# Editing a minibinder against a Nocardia TetR regulator

The target was a TetR family transcriptional regulator from Nocardia, possibly a single domain of it. The site lay on its C-terminal helices and adjoining loops, where hydrophobic side chains mixed with charged ones.

Target sequence: MTTPTRRPRGRPKQEGLAEQRREQIVQAAYEVFTEQGYRATTVSEIARHAGVGQGTVYRYFDSKVEILREVFDWSAQRGFTALDLEKLAAPVDSFAELSDRIRNLADALTELADQDPRLLKLLAVEASAADPELQQRVVGLEQMLASRIAEALAAGIDNGRIRSGVPARVYGHLLISLVLPGFTDMFYARMTPSLRARHAAAVSDLLERALRNGTAP

Starting binder, 94 residues: MDEKEQDKLRAFKYLVKKAIYFLKFSDNKEERREFIRLALEIMLDYAKDSEVKSFIKELIVILQKVDNGESSPEDLEKKLEELYEELTKRLDKS

The two are predicted to dock like this:
């Protein structure tokens, strides 16, 4: 099943330097985009922040939107590290355990949004508005989270500890869809204790109803 | 409309948006049907407004017709878009 690689062994230092230079530019772009927004940023400003000439930036990227795509991927990878996706996918033994895990995910996403609200606005709002390909990548991130939850649930179904009348992947997508609406409010206002309590209650209530409907024949 | 009801309608909008996405881009008929069915059933249990309930009940019927080959997925998509717009109007009036 494995496809052999066709990349010959090249000079590792030269490949590493080019990749390092590209990441330097992406990190500079992240900093400028989050400080002043995507629309207000020019490639010249990114180059200056990175300490390189504008021509050097254009050796790696054809346009500002290509740089945004790399910032998106770079930022998303950092966010997923903070969410501990392996823990999210670990098997659950009950729907109650799954519900607790979804609540913890919602809390972690809330904390991430509180630490850097301009990053989430960049990723969720500005990127999607600027580029249809990035809109699809946002959907891909949601699907990845949904897949992790489905993986956890499927293990419990496979070992006989959980009974479900609905495929695990459907549950994964449903549960992520119930978590995400609270983050719209966080982009425009900081999470308050009242908003957090209402969000948690709504998620808990919707999870209970999803479990009831999903376990029915 | 109080804040608790607004939170529910925001959740409904997101579920409807995801249902439209599945209908347009998913190749798996079972997952598409089951997601849309479960989402509509949850929303019906939660909805208090009779017009919203009526939209959801109509969508459940259309989903069954699409599953039976009696209606097109485009008919379902159009009705989901109408519900999305109705939910948006209700949130904007708040």
């Amino acid at each position: 099943m494995t496809t052999p690689t066709r990349r010959p062994r090249g000079r590792p230092k030269q490949e590493g330097l080019a990749e390092q230079r590209r990441e330097q530019i992406v990190q500079a772009a992240y900093e400028v985009f989050t400080e002043q927004g995507y629309r207000a940023t020019t490639v010249s400003e990114i180059a200056r922040h990175a300490g390189v000439g504008q021509g050097t930036v254009y050796r790696y990227f054809d346009s500002k939107v290509e740089i945004l795509r790399e910032v998106f991927d770079w930022s998303a990878q950092r966010g997923f590290t903070a969410l501990d996706l392996e823990k999210l996918a670990a098997p659950v033994d009950s729907f109650a355990e799954l519900s607790d895990r979804i609540r913890n995910l919602a809390d972690a996403l809330t904390e991430l949004a509180d630490q850097d609200p301009r990053l989430l606005k960049l990723l969720a709002v500005e990127a999607s508005a600027a580029d249809p390909e990035l809109q699809q990548r946002v959907v891909g991130l949601e699907q990845m989270l949904a897949s992790r939850i489905a993986e956890a649930l499927a293990a419990g179904i496979d070992n006989g500890r959980i009974r479900s009348g609905v495929p695990a992947r459907v549950y994964g997508h449903l549960l992520i869809s119930l978590v995400l609406p609270g983050f719209t409010d966080m982009f425009y206002a900081r999470m308050t204790p009242s908003l957090r309590a209402r969000h948690a209650a709504a998620v808990s209530d919707l999870l209970e109803r999803a479990l009831r409907n999903g376990t029915a024949p | 409309m109080d804040e608790k009801e607004q939170d529910k309608l925001r959740a409904f909008k997101y579920l409807v948006k995801k249902a439209i996405y599945f209908l347009k881009f998913s190749d798996n008929k079972e997952e598409r049907r089951e997601f849309i069915r479960l989402a509509l059933e949850i929303m019906l249990d939660y909805a208090k407004d009779s017009e919203v309930k009526s939209f959801i009940k109509e969508l459940i019927v259309i989903l069954q017709k699409v599953d039976n080959g009696e209606s097109s997925p485009e008919d379902l998509e159009k009705k989901l878009e109408e519900l999305y717009e109705e939910l948006t109007k209700r949130l904007d009036k708040s």

The binder met the site with its first two helices. Each step made one edit to the baseline, the best design so far. All structures and binding effects described here were predicted by computation, not measured.

## Step 1: Y46F

Binder Tyr46, in helix 2, hydrogen-bonded to target Asp205 and lay against Leu206 and Arg209. Removing its hydroxyl improved predicted binding, and Y46F joined the baseline.

Phenylalanine kept the same neighbours without the hydrogen bond, while binder Lys8 gained a salt bridge to target Asp205. The ring probably did the useful work, and losing the hydroxyl may have freed the aspartate for another partner.

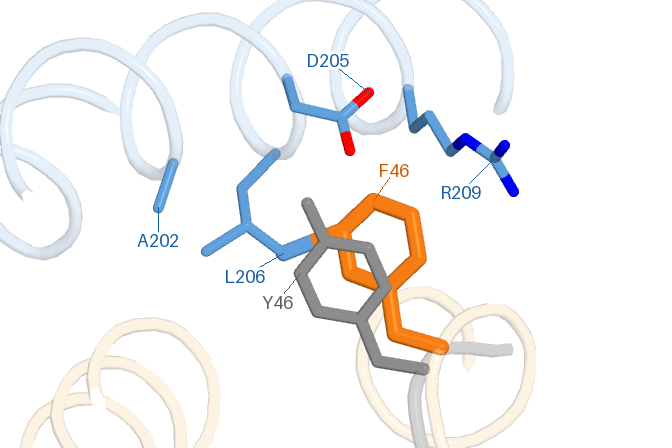
Y46F beside target Asp205, Leu206 and Arg209, with the old side chain gray, the new one orange and target residues blue. Dashes in these pictures mark polar contacts in a single prediction; the text follows the consensus of the predictions, so the two can differ.

## Step 2: E31R

Binder Glu31, in helix 2, formed a salt bridge with target Arg169 and touched Val170. With arginine there, the design was predicted to bind far worse and was dropped.

No reliable bound arrangement emerged, so new contacts could not be read. Replacing an attractive charge pair with a repulsive one was the likely cause.

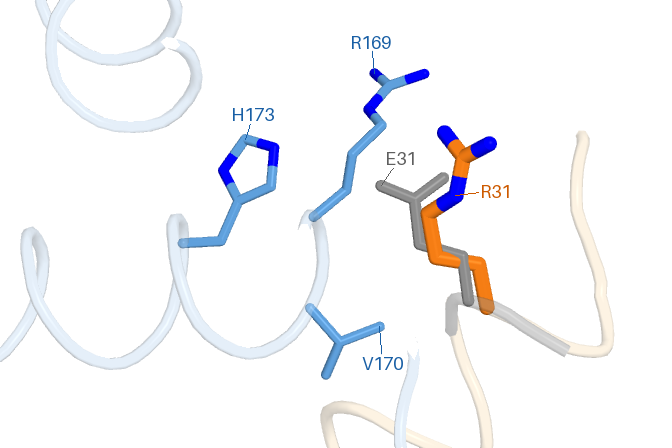
E31R with target Arg169, Val170 and His173.

## Step 3: F12V

Binder Phe12, in helix 1, only grazed target Leu206. The valine variant underperformed in silico and was set aside.

Valine grazed the same leucine, so direct contact explained little. Binder Tyr14 lost its hydrogen bond to target Glu142 and nearby contacts shifted, suggesting that the large ring helped position helix 1.

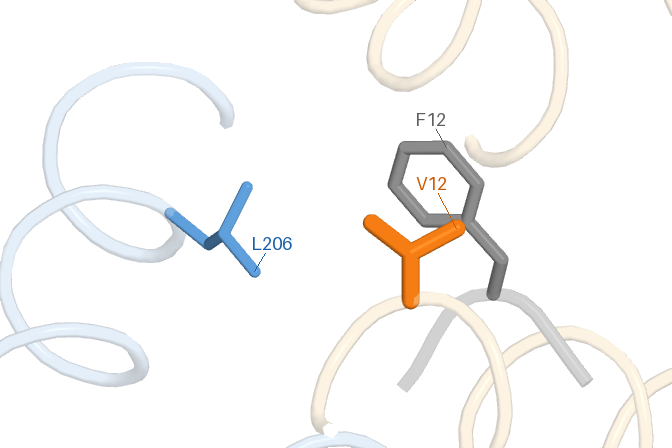
F12V near target Leu206.

## Step 4: E34K

Binder Glu34, in helix 2, rested against target Val170. Reversing its charge greatly reduced predicted binding, so glutamate stayed.

Lysine only brushed target Gly165, Pro167 and Val170, and binder Lys8 lost contact with target Asp205. No salt bridge at position 34 had been broken, but a positive charge may have been unwelcome in the region of target Arg163 and Arg169.

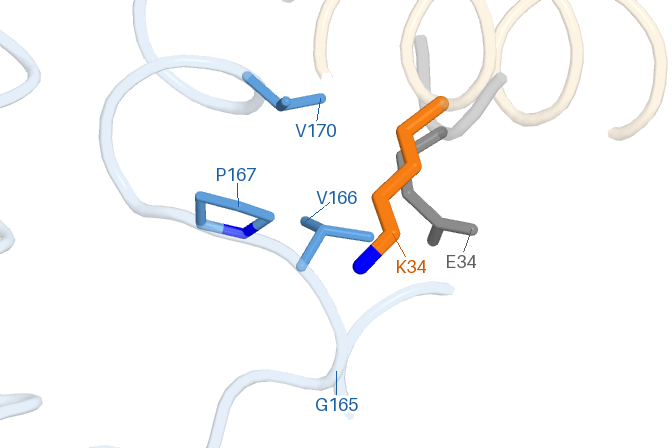
E34K with target Gly165, Val166, Pro167 and Val170.

## Step 5: K8Y

Binder Lys8, in helix 1, made a salt bridge with target Asp205 and touched Leu206. The tyrosine variant was expected to be a much stronger binder and became the baseline.

Tyr8 lay against target Ala202 and hydrogen-bonded to Asp205, probably gaining from a broad, rigid ring that still offered the aspartate a polar partner. Binder Tyr14 also traded target Glu142, Ser177 and Leu180 for Asp185 and His199, and binder Arg10 reached target Phe187, so a shift in helix 1 may have contributed.

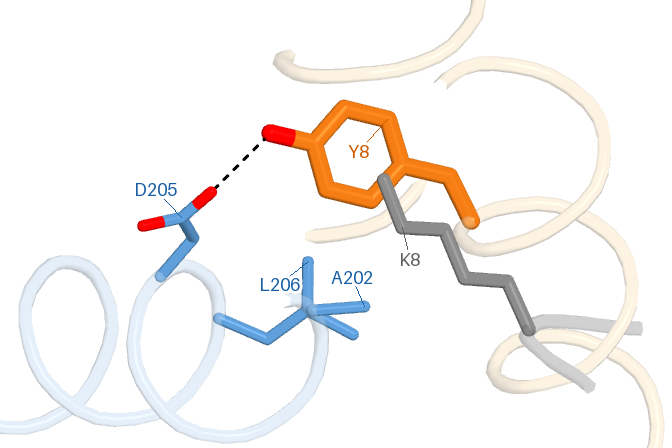
K8Y with target Ala202, Asp205 and Leu206.

## Step 6: I42V

Binder Ile42, in helix 2, sat against target Leu174, Leu206 and Ala210. Shortening it to valine left predicted binding essentially unchanged, and isoleucine stayed.

Valine gave up target Leu174 but met Arg209, apparently an even trade. The hydrogen bond from binder Lys17 to the backbone of target Thr184 also disappeared.

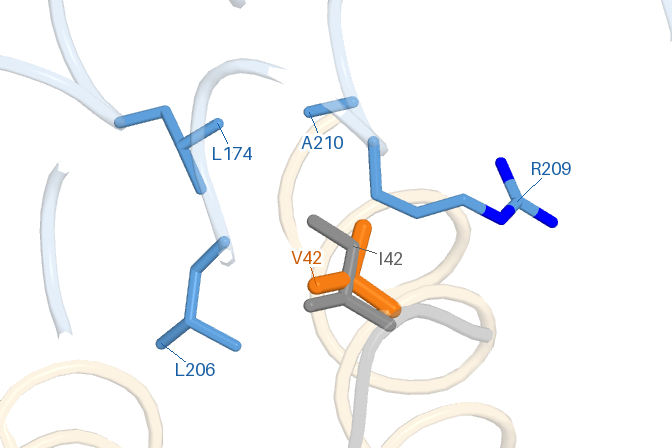
I42V among target Leu174, Leu206, Arg209 and Ala210.

## Step 7: A11N

Binder Ala11, in helix 1, lightly touched target Leu178, His199 and Leu206. Asparagine was predicted to bind about as well and was not kept.

It pressed more closely on target Leu206, while binder Tyr14 lost target His199. A polar amide beside leucines may have offered little despite the closer fit.

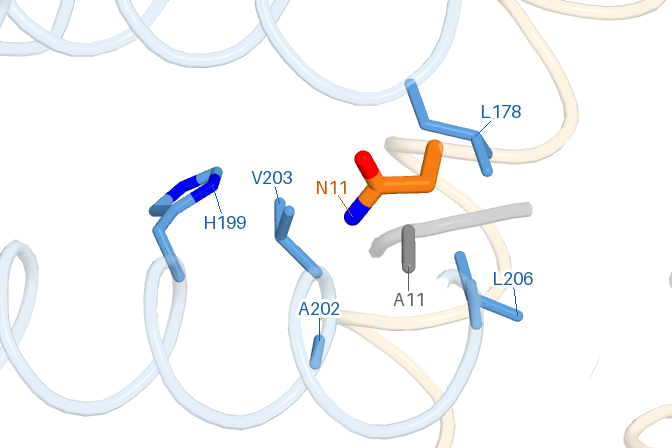
A11N near target Leu178, His199 and Leu206.

## Step 8: F25Y

Binder Phe25, in helix 1, skimmed target Gln135. Adding a hydroxyl made no clear difference in silico, and the baseline stood.

Tyrosine made fuller contact with the glutamine but no hydrogen bond, which may explain the lack of benefit.

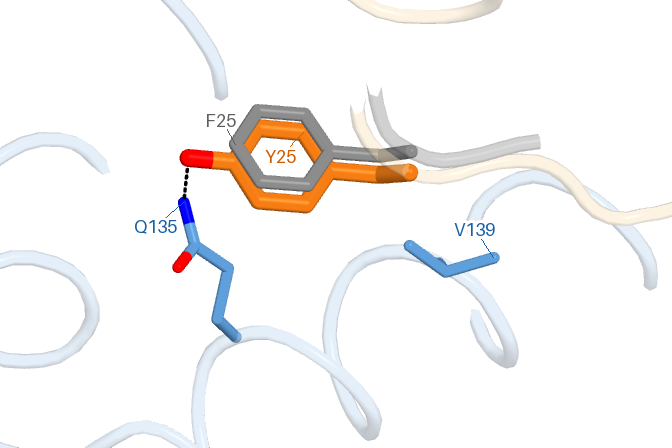
F25Y beside target Gln135 and Val139.

## Step 9: S26L

Binder Ser26, in the loop after helix 1, had no lasting contact with the target. Predicted binding stayed level with leucine, so serine remained.

Leucine reached target Gln143, and binder Tyr21 hydrogen-bonded to target Gln135, but binder Lys18 lost target His173. Added contact at this polar edge seemed to be worth little.

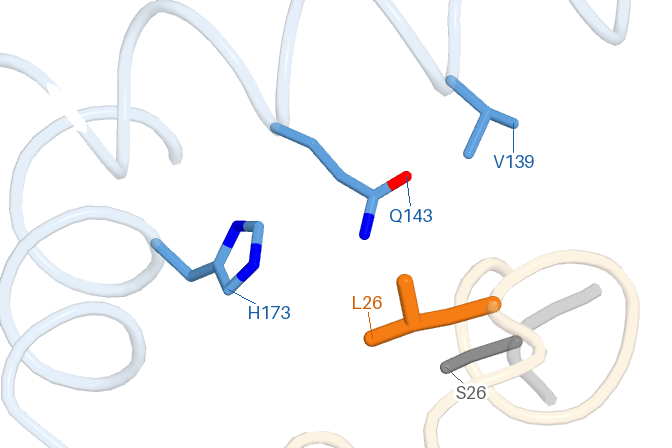
S26L with target Val139, Gln143 and His173.

## Step 10: Y21K

Binder Tyr21, in helix 1, made glancing contact with target Val139 and Glu142. The lysine variant was expected to be neither stronger nor weaker and was not adopted.

Lys21 did form a salt bridge with target Glu142. That glutamate already paired with binder Lys18, and exposed charge pairs often barely repay the cost of shedding water.

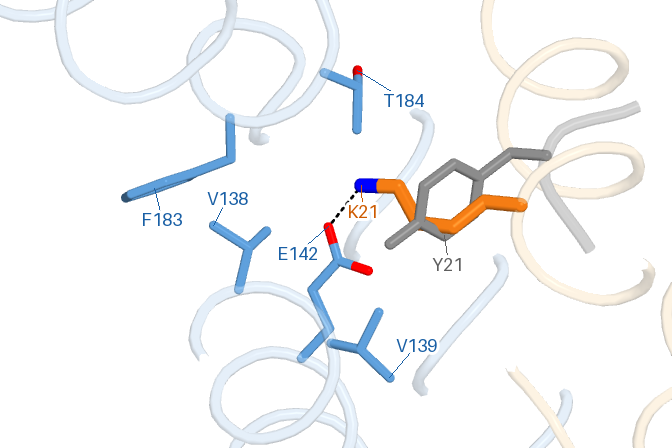
Y21K near target Val139, Glu142 and Thr184.

## Step 11: L38M

Binder Leu38, in helix 2, nestled against target Tyr171 and Ala210. Methionine performed similarly in silico, leaving leucine in place.

It kept target Tyr171 and exchanged Ala210 for Val166 and Leu174. This hydrophobic patch appeared to accept either shape.

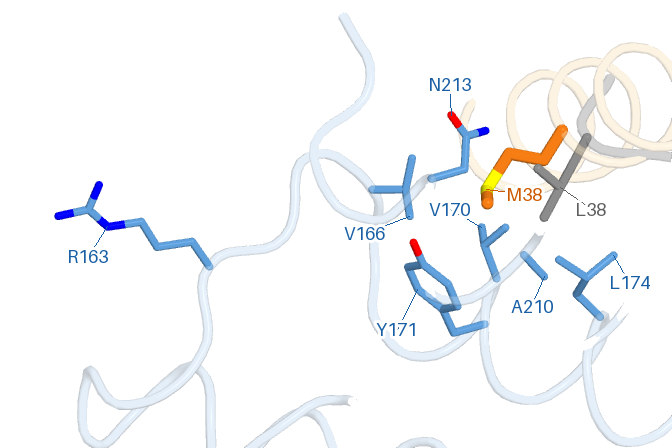
L38M among target Val166, Tyr171, Leu174 and Ala210.

## Step 12: F35R

Binder Phe35, in helix 2, covered target Val170, His173 and Leu174. The arginine variant was predicted to bind worse and was discarded.

Arginine hydrogen-bonded to target His173 but left both aliphatic residues. The new bond probably could not make up for the lost hydrophobic cover.

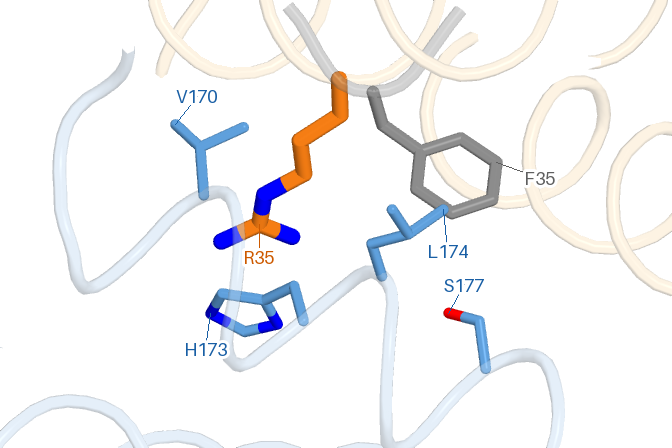
F35R with target Val170, His173, Leu174 and Ser177.

## Step 13: Y21H

Binder Tyr21, lightly touching target Val139 and Glu142, was next changed to histidine. Predicted binding was about the same, and tyrosine was retained.

Histidine made the same faint contacts. Together with the lysine result, this suggested that position 21 contributed little.

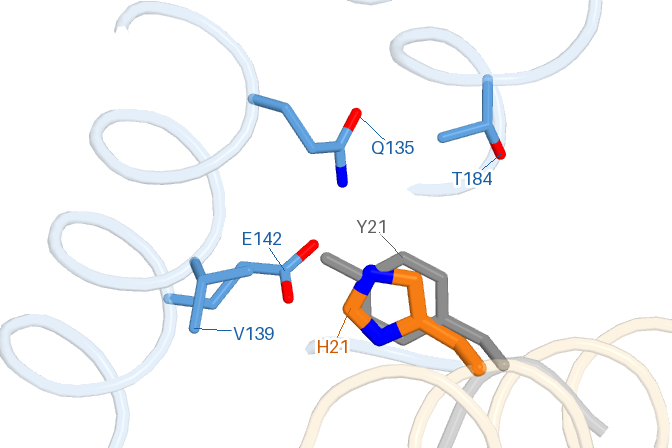
Y21H near target Gln135, Val139 and Glu142.

## Step 14: Y8L

Binder Tyr8 lay against target Ala202 and hydrogen-bonded to Asp205. The leucine variant underperformed by a wide margin in silico, so tyrosine stayed.

Leucine touched target Leu206 instead, losing both partners. Hydrophobicity alone was apparently insufficient, while lysine had shown that reaching the aspartate alone did not match tyrosine either. Ring and hydroxyl plausibly both mattered, though no variant separated them.

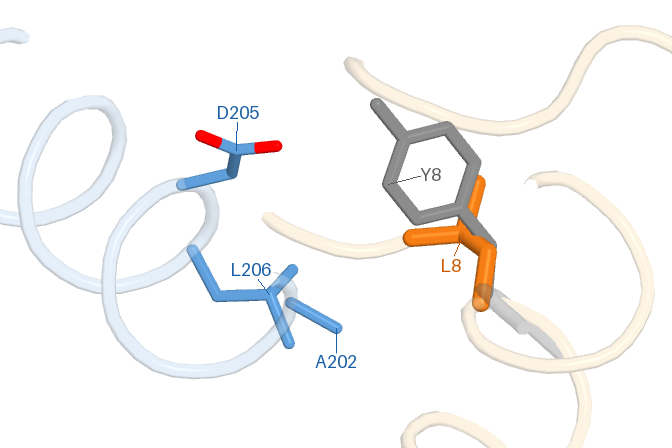
Y8L with target Ala202, Asp205 and Leu206.

## Step 15: Q6N

Binder Gln6, in helix 1, just reached target Arg198. Asparagine had no appreciable effect on predicted binding and was not carried forward.

The shorter side chain had no persistent target contact, implying that the original one was dispensable.

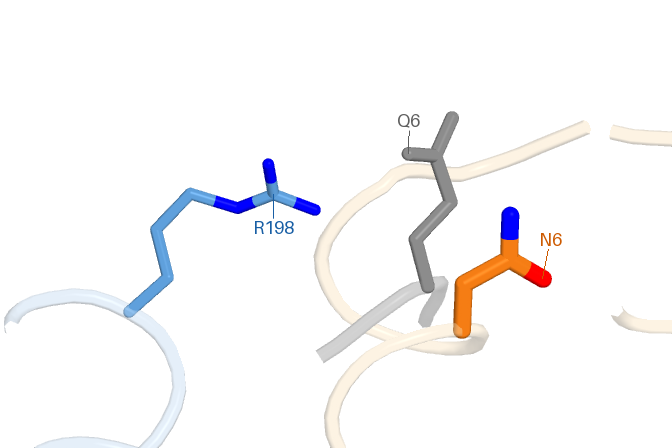
Q6N near target Arg198.

## Step 16: E3D

Binder Glu3, early in helix 1, formed a salt bridge with target Arg198. The aspartate variant was predicted to bind comparably, and the baseline held.

Asp3 preserved the bridge and added a backbone hydrogen bond to the arginine. Either acid seemed to have enough reach.

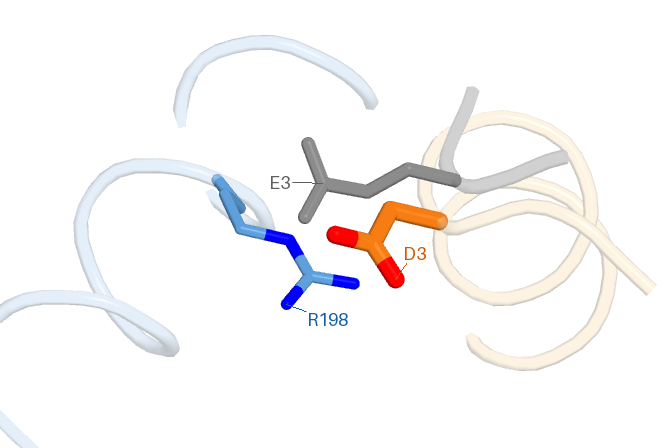
E3D beside target Arg198.

## What this target wants

The best design carried Y46F and K8Y. It was predicted to bind far better than the start, with a confidently modelled interface.

Final binder: MDEKEQDYLRAFKYLVKKAIYFLKFSDNKEERREFIRLALEIMLDFAKDSEVKSFIKELIVILQKVDNGESSPEDLEKKLEELYEELTKRLDKS

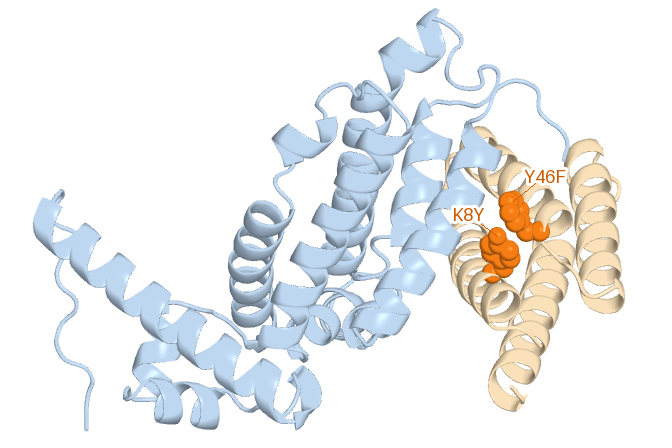
The final complex, with the target pale blue, the binder pale orange and the side chains that differ from the start as orange spheres.

The predictions favored aromatic residues around target Asp205: tyrosine at binder position 8, covering target Ala202 and bonding to the aspartate, and phenylalanine at 46, against target Leu206 and Arg209. They also favored hydrophobic cover from binder Phe35 over target Val170 and Leu174, with some freedom of hydrophobic shape at binder positions 38 and 42. Binder Phe12 was preferred to valine despite its slight contact.

Acids suited the target's arginines. Binder Glu31 paired with target Arg169, either acid at position 3 paired with Arg198, and glutamate was much preferred to lysine at 34. Binder Asp7, Glu41 and Asp45 made further modelled salt bridges, with target Arg198, Arg163 and Arg209 respectively, but were not tested.

The predictions argued against positive charge at binder positions 31, 34 and 35, and against leucine in place of Tyr8. Edits at 6, 11, 21, 25 and 26 gained nothing clear, and the bond from binder Lys17 to target Thr184 repeatedly vanished without predicted cost, so an individual contact was a poor guide to a better design.